# Designing a minibinder against a Moraxella UPF0033 protein

The target is a UPF0033 domain-containing protein from Moraxella.

Target sequence: MPTLCPTLIEQLDTPTLEFIHDNIKNAEDATISAFFDTRGMLCPMPLLKAKIALRSVADGESLYLVASDKNSQTDLVAFCQKNHMGVQTWQSGDAHNTENCFHFIITKIGAKKASV

Starting binder: GEEVALEAPIVNGTARFDLPPLPEGLYTLIIDLIDRNGRRRRLQQEIPSDVVRDELITRDNAVIARVRFRLQ

Here is the predicted structure of the unmutated complex.
């Protein structure tokens, strides 16, 4: 199960933290240091936001990003593969006729257990 | 000031833009998506030049994509 960095927790309100926790419980371990909600944004905006956010994510740490645009799922996965980043992705929001929600945990090169 | 403007049809849901070299800096990126009825949706984002180095790909069910970069 992923964990959120304390500085990220301090920046987010309780409803957002609950949303994140409810959606990441089955994901593989990751240290999430940034979160970005791009729901309602059209391609290519979610990918561009991810690129900007990743500039502040340390090696071995992860960005958690949500999007509602299906085209962004393909683009984000391809971006991660091209740049040698880890990616976990999944979908939610089916049974309640809510907008589809695509989830991404993107891990920067340098793996979180790398040491000197 | 300086502005790069590109336009392309969206074919099979995709428009691809090969970007000219952009001087280093912070840009306003403006994307207009124009549907078959002429209705426009506008997307706008401030981006550093290194985020959009080689190409920009738009995916949408519109018929024309127009892309503009304006240096801040």
């Amino acid at each position: 199960m992923p964990t959120l960095c304390p500085t990220l927790i301090e920046q987010l309100d309780t409803p957002t933290l609950e949303f994140i926790h409810d959606n990441i419980k089955n994901a593989e371990d990751a240290t999430i240091s940034a979160f970005f909600d791009t729901r309602g944004m059209l391609c290519p905006m979610p990918l561009l936001k991810a690129k900007i956010a990743l500039r502040s994510v340390a090696d071995g740490e992860s960005l958690y990003l949500v999007a509602s645009d299906k085209n962004s799922q393909t683009d984000l996965v391809a971006f991660c593969q091209k740049n040698h980043m880890g990616v976990q992705t999944w979908q939610s929001g089916d049974a309640h006729n809510t907008e589809n929600c695509f989830h991404f945990i993107i891990t920067k090169i340098g793996a979180k257990k790398a040491s000197v | 000031g300086e502005e790069v403007a590109l336009e392309a049809p969206i074919v099979n849901g995709t428009a691809r833009f090969d970007l000219p070299p952009l001087p280093e800096g912070l840009y306003t990126l403006i994307i207009d998506l124009i549907d078959r009825n002429g209705r426009r949706r506008r997307l706008q984002q401030e981006i550093p030049s290194d985020v959009v180095r080689d190409e920009l790909i738009t995916r949408d069910n519109a018929v024309i994509a127009r892309v503009r970069f304006r240096l801040q």

All structures and binding outcomes here are computed predictions, not measurements.

## The binder's strands and the loop between them

Step 1 is L43Y+R59N. Binder L43 rests against target L42 and M45, while binder R59 contacts target C43, N71 and D75, with a backbone hydrogen bond to N71 and a salt bridge to D75. The pair is expected to weaken binding greatly, so the starting design remains the incumbent, the best so far. No reliable complex emerges. A bulkier ring at 43 or the missing charge at 59 could be responsible.

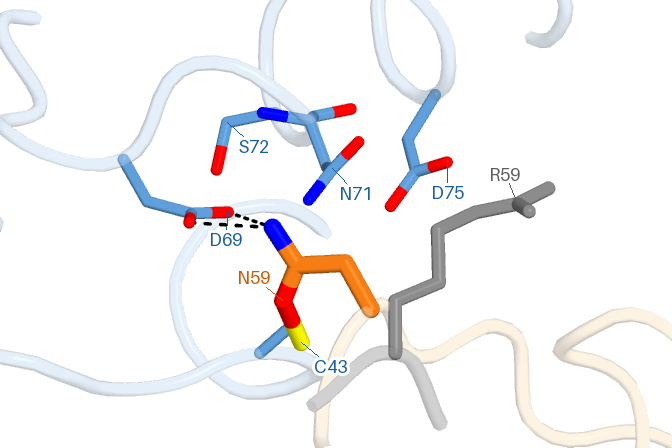
Binder R59N near target C43, N71 and D75, with the old side chain gray, the new one orange and target residues blue. In every panel, a dashed line is a polar contact in that particular model; the description keeps to bonds found in a majority of the models.

Step 2 is V51K+D60Q. The binder's loop residue V51 nestles against target L48, K51 and I52 and makes a backbone hydrogen bond to K51; binder D60 grazes target L42 and N71. The predicted consequence is much weaker binding, and the incumbent stays. The variant cannot be placed with confidence. Lysine plausibly suits neither the target's hydrophobic side chains nor its K51, although D60Q may contribute.

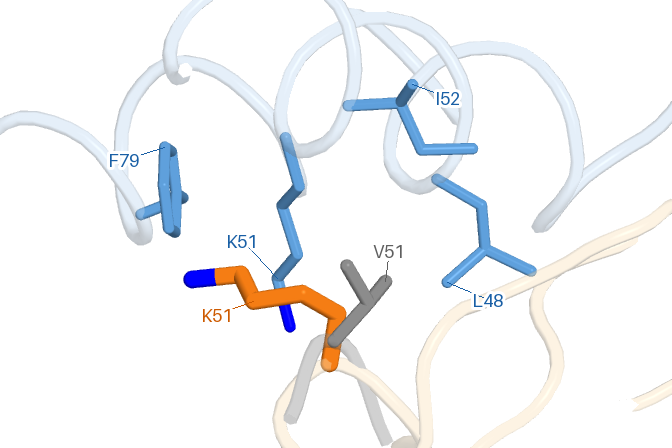
Binder V51K, overlaid on the earlier design's pose, near target L48, K51 and I52.

Step 3, V51W+I57L, replaces the same valine along with binder I57, which only brushes target C43 and P44. Incorporating both is predicted to reduce affinity sharply, and neither is kept. With no dependable pose, the explanation is tentative: tryptophan is hydrophobic but may be too large to sit against the target helix.

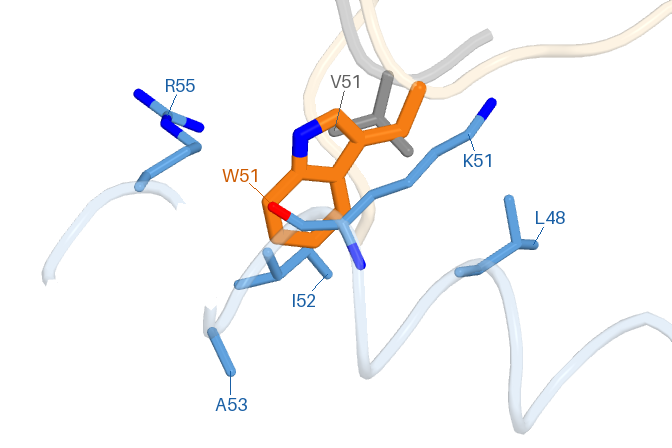
Binder V51W, overlaid on the earlier design's pose, near target L48, K51, I52 and R55.

Step 4 is Q45M+T58I. Binder Q45 lies against target M45 and K49, hydrogen bonding to the lysine, and binder T58 skims target C43 and P44. The mutations are expected to improve binding, and the variant becomes the incumbent. The binder's new M45 gives up the hydrogen bond but reaches target L48 as well as M45 and K49. Binder I58 settles on target P44, and binder I47 gains contact with target L48. Broader hydrophobic coverage probably outweighs the lost bond, though neither mutation can be credited alone.

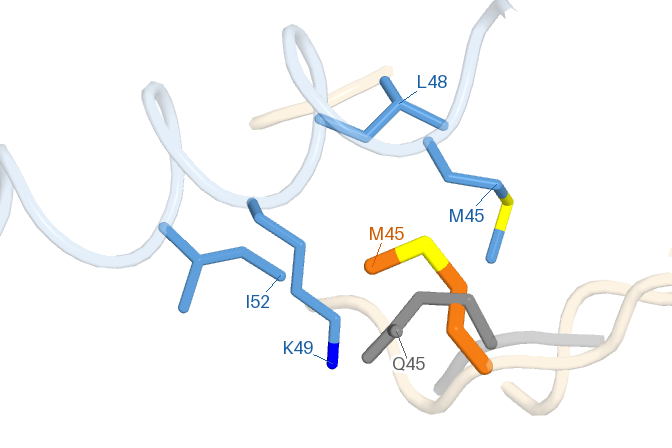
Binder Q45M beside target M45, L48, K49 and I52.

## Around the target's L42–P44 loop and adjoining helix

Step 5 is I57T+V63D. Binder I57 lightly touches target C43 and P44, and binder V63 has no lasting target contact. The modelled consequence is weakened binding, so the incumbent stands. The new residues engage the target just as little, and contacts do not explain the result. Replacing hydrophobic strand residues with polar ones may unsettle the binder's own fold.

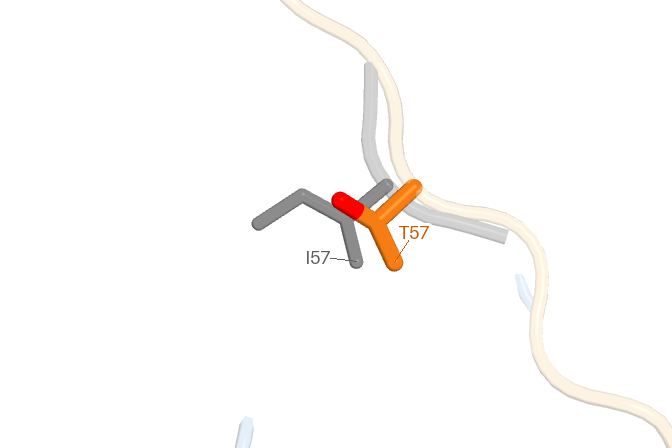
Binder I57T, with no target residue near enough to draw.

Step 6 is R41F+L56A. Binder R41 grazes target L42, while binder L56 spans target P44 and L48. Incorporating the pair reduces predicted affinity severely, and it is discarded. No trustworthy binding mode appears. Alanine is probably too short to cover the nonpolar surface that leucine buries, but the phenylalanine's effect cannot be separated out.

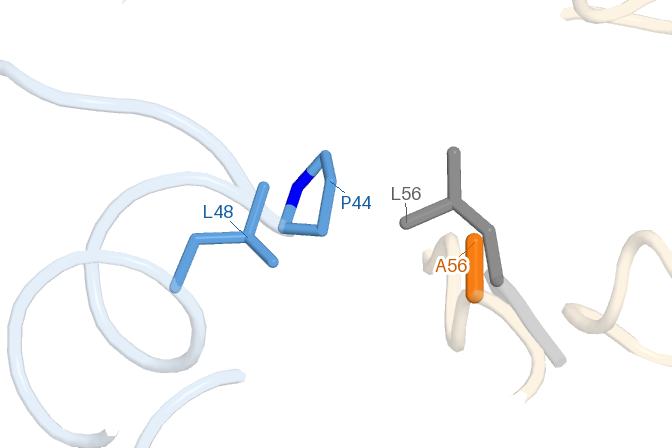
Binder L56A beside target P44 and L48.

Step 7 is P48D+I58M. Binder P48 leans on target I52 and R55, and binder I58 on target P44. These mutations are expected to weaken binding, leaving the incumbent in place. Binder D48 forms a salt bridge with target R55, binder M58 still meets target P44, and binder L43, V51 and R59 gain contacts. However, position 48 leaves target I52, and binder I47 loses target L48 and I52. The gains apparently do not repay this lost hydrophobic contact.

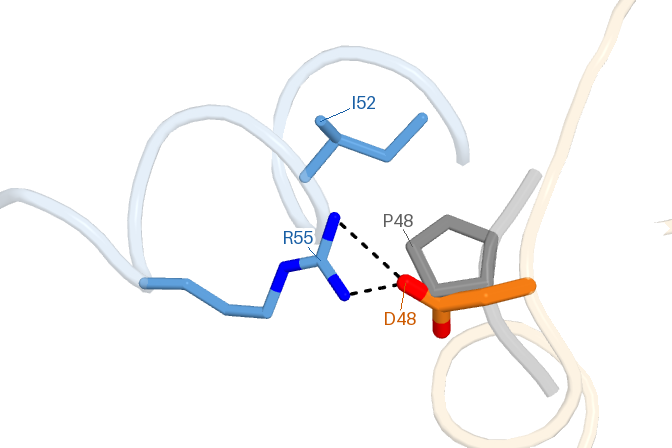
Binder P48D beside target I52 and R55.

Step 8 is I31Y+R59K. Binder I31 touches target P44, and binder R59 lies along target C43 and N71 while pairing with D75. The computed consequence is weaker binding, and the incumbent holds. Binder Y31 contacts target P44 and M45 and hydrogen bonds to the backbone of target L42 and C43. Binder K59 keeps the arginine's contacts, salt bridge included, while binder I47 loses target I52. These contacts explain little; burying the tyrosine hydroxyl may cost more than its bonds return.

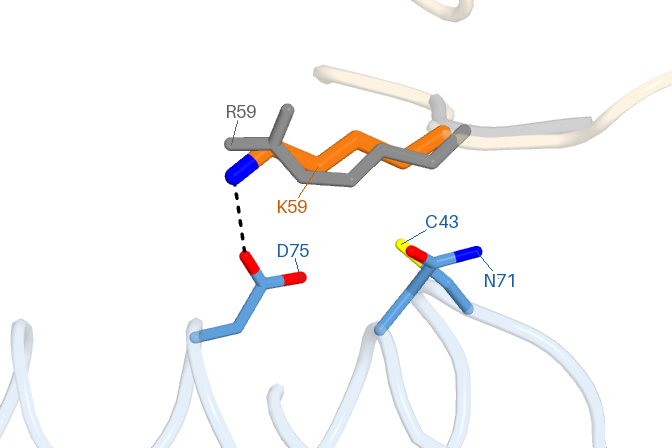
Binder R59K beside target C43, N71 and D75.

Step 9 is Q44E+V51I. Binder Q44 skims target M45, and binder V51 sits against target K51 and I52. Incorporating both should leave predicted affinity about the same, so the incumbent is retained. Binder E44 stays peripheral, and binder I51 reproduces the valine's contacts and backbone hydrogen bond, with a few shifts elsewhere. Position 51 seems to accept a slightly larger side chain of similar branched shape.

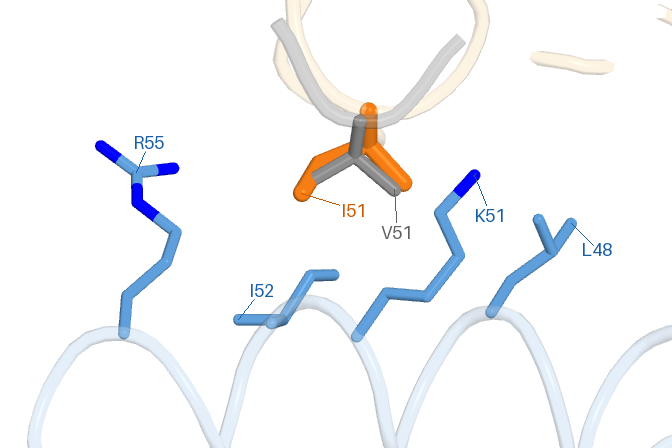
Binder V51I beside target L48, K51, I52 and R55.

Step 10 is I47V+I58V. Binder I47 contacts target L48 and I52, and binder I58 contacts target P44. The pair is expected to improve binding and is carried forward in a new incumbent. Binder V47 now only brushes target L48, and binder V58 target C43, but binder L43 gains contact with target L42. Trimming the side chains may let the sheet seat better, though the contacts alone do not establish why.

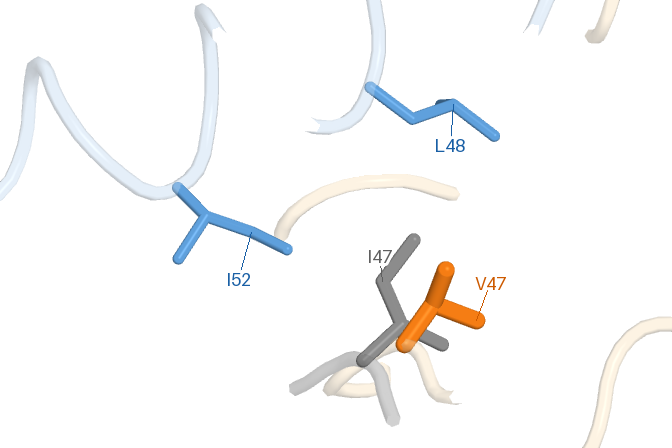
Binder I47V beside target L48 and I52.

## The polar borders and the binder's outer surface

Step 11 is D50G+V58S. Binder D50 forms a salt bridge with target R55, and binder V58 grazes target C43. The predicted consequence is greatly weakened binding, so neither mutation is kept. Binder S58 still grazes that cysteine, but the salt bridge disappears, binder V51 loses its backbone hydrogen bond, and several other contacts rearrange. Binder S49 gains a backbone hydrogen bond to target R55. Glycine may both remove an electrostatic anchor and loosen the loop, with serine possibly adding to the damage.

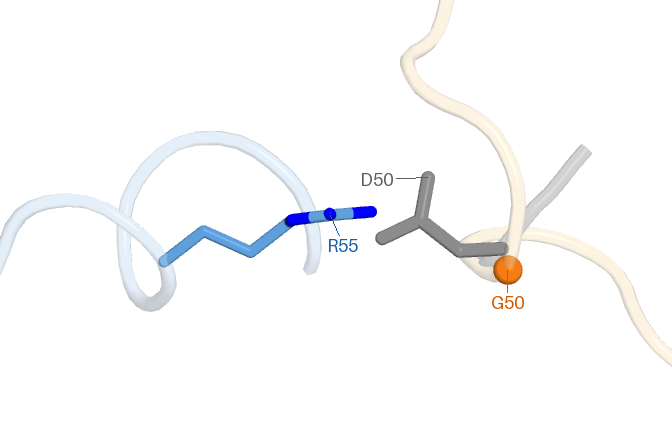
Binder D50G beside target R55.

Step 12 is V51W+R59A. Binder V51 meets target K51 and I52, while binder R59 contacts target C43, N71 and T74 and pairs with D75. Incorporating these mutations is predicted to cut affinity drastically, and the incumbent remains. No reliable pose is found, as with the tryptophan in step 3. Crowding at 51 is again plausible, perhaps compounded by the lost charge at 59.

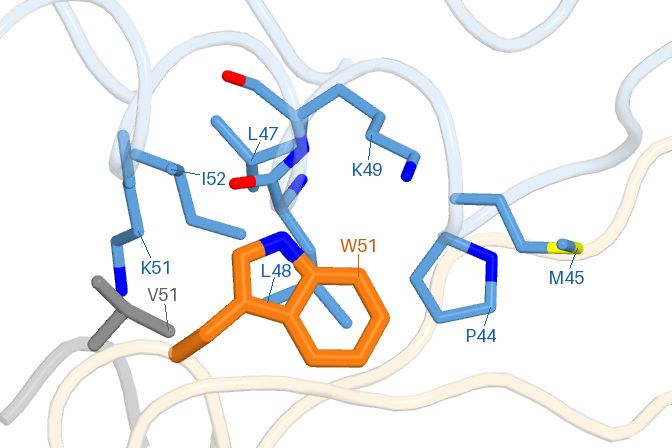
Binder V51W, overlaid on the earlier design's pose, near target L48, K49, K51 and I52.

Step 13 is D60N+N61E, in a binder loop. Binder D60 just reaches target N71, and binder N61 has no persistent partner. The pair is expected to improve binding, and this variant becomes the incumbent. Binder N60 lightly touches target L42 and N71, and binder E61 brushes that same asparagine. Farther away, binder I31 gains target M45 and binder R41 gains target L42. Moving the negative charge along the loop may help indirectly, by letting neighbouring strands approach the target.

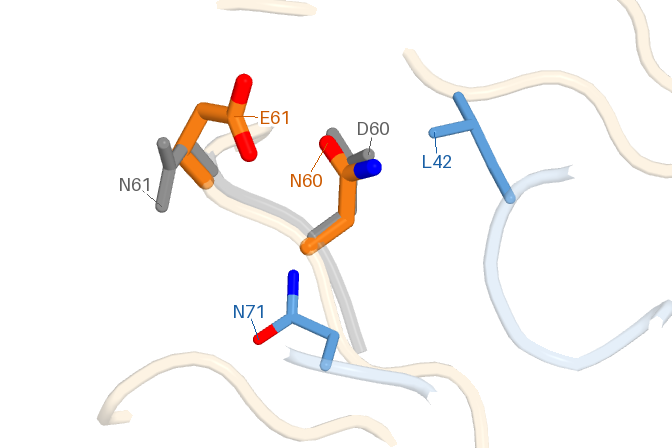
Binder D60N+N61E beside target L42 and N71.

Step 14 is E2R+V4I, near the binder's N terminus, where neither residue steadily contacts the target. The modelled consequence is essentially preserved binding, and the incumbent is unchanged. The replacements also stay clear of the target, which probably explains why even a charge reversal is tolerated.

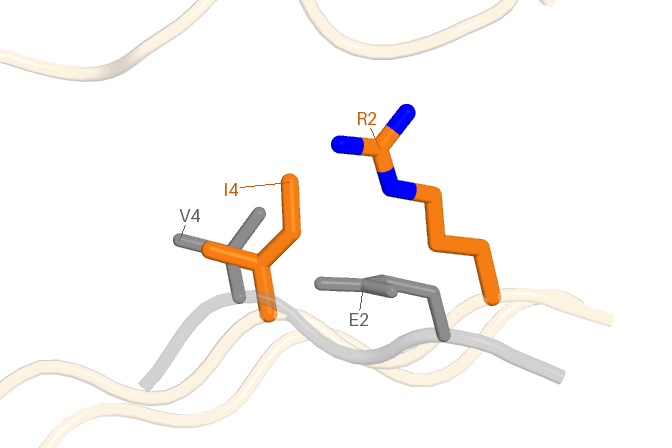
Binder E2R+V4I, with no target residue near enough to draw.

Step 15 is L56I+R59A. Binder L56 covers target P44 and L48, and binder R59 engages target C43, N71, T74 and D75. Incorporating the pair lowers predicted affinity, so it is set aside. Binder I56 keeps target P44 but loses L48. Binder A59 retains target C43 and N71, including the backbone hydrogen bond, but loses T74 and the D75 salt bridge. Shorter reach at either position could account for the decline.

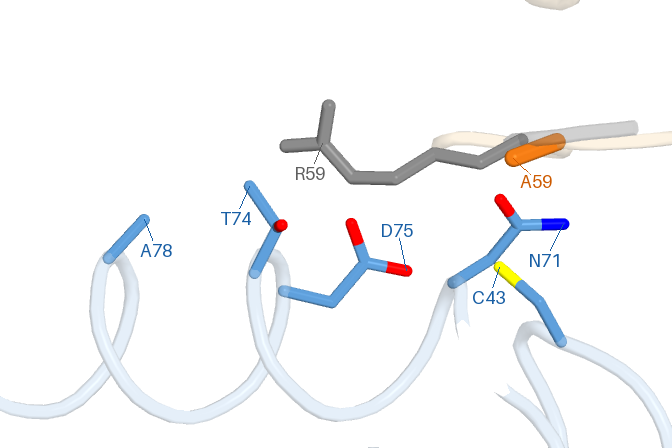
Binder R59A beside target C43, N71, T74 and D75.

Step 16 is P48E+R59N. Binder P48 rests on target I52, and binder R59 has the same partners as before, including target D75. The mutations are expected to weaken binding greatly, and the incumbent stays. The complex is too uncertain to read contacts from. Losing proline's rigidity and nonpolar contact, arginine's salt bridge, or both is a plausible cause.

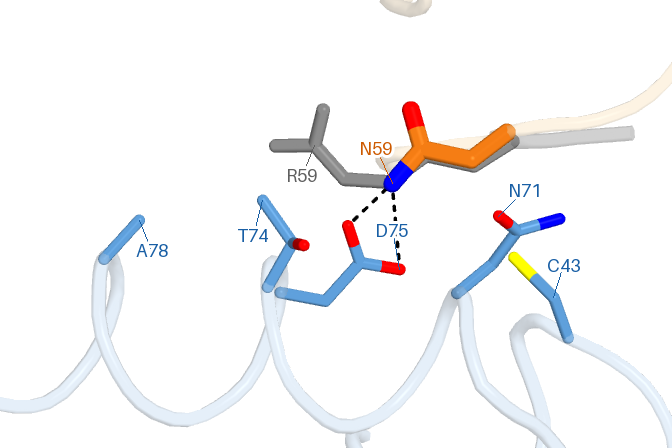
Binder R59N beside target C43, N71, T74 and D75.

## The whole interface

The best design is the incumbent from step 13. It differs from the start by Q45M+I47V+T58V+D60N+N61E and is predicted to bind far better, with a confidently modelled interface.

Final binder: GEEVALEAPIVNGTARFDLPPLPEGLYTLIIDLIDRNGRRRRLQMEVPSDVVRDELIVRNEAVIARVRFRLQ

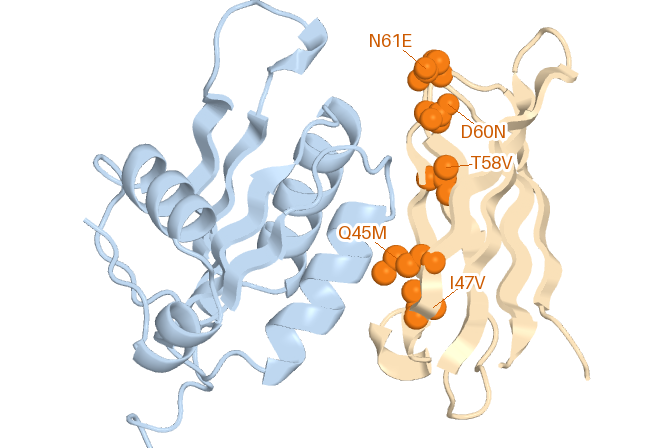
The final complex, with the target pale blue, the binder pale orange and side chains that differ from the start as orange spheres.

The predictions favor an aliphatic binder face over target L42, P44, M45, L48 and I52. Binder L29, I31, L43, M45, V47, P48, V51 and L56 supply it, with R41 also leaning on target L42. Fit appears to matter more than bulk: the favored binder has methionine at 45, leucine at 56, valines at 47 and 58, and valine or isoleucine at 51.

Around that face, the predictions favor complementary charges, pairing binder D50 with target R55, binder R59 with target D75, and binder E55, never mutated here, with target K82. They also prefer N60 with E61 in the binder's adjoining loop.

They disfavor binders with tryptophan or lysine at 51, an acid at 48, glycine at 50, a shorter reach at 56, any tested replacement for R59, or polar residues at 57 and 63 together. Because every mutation comes paired with another, these preferences for individual positions remain inferences.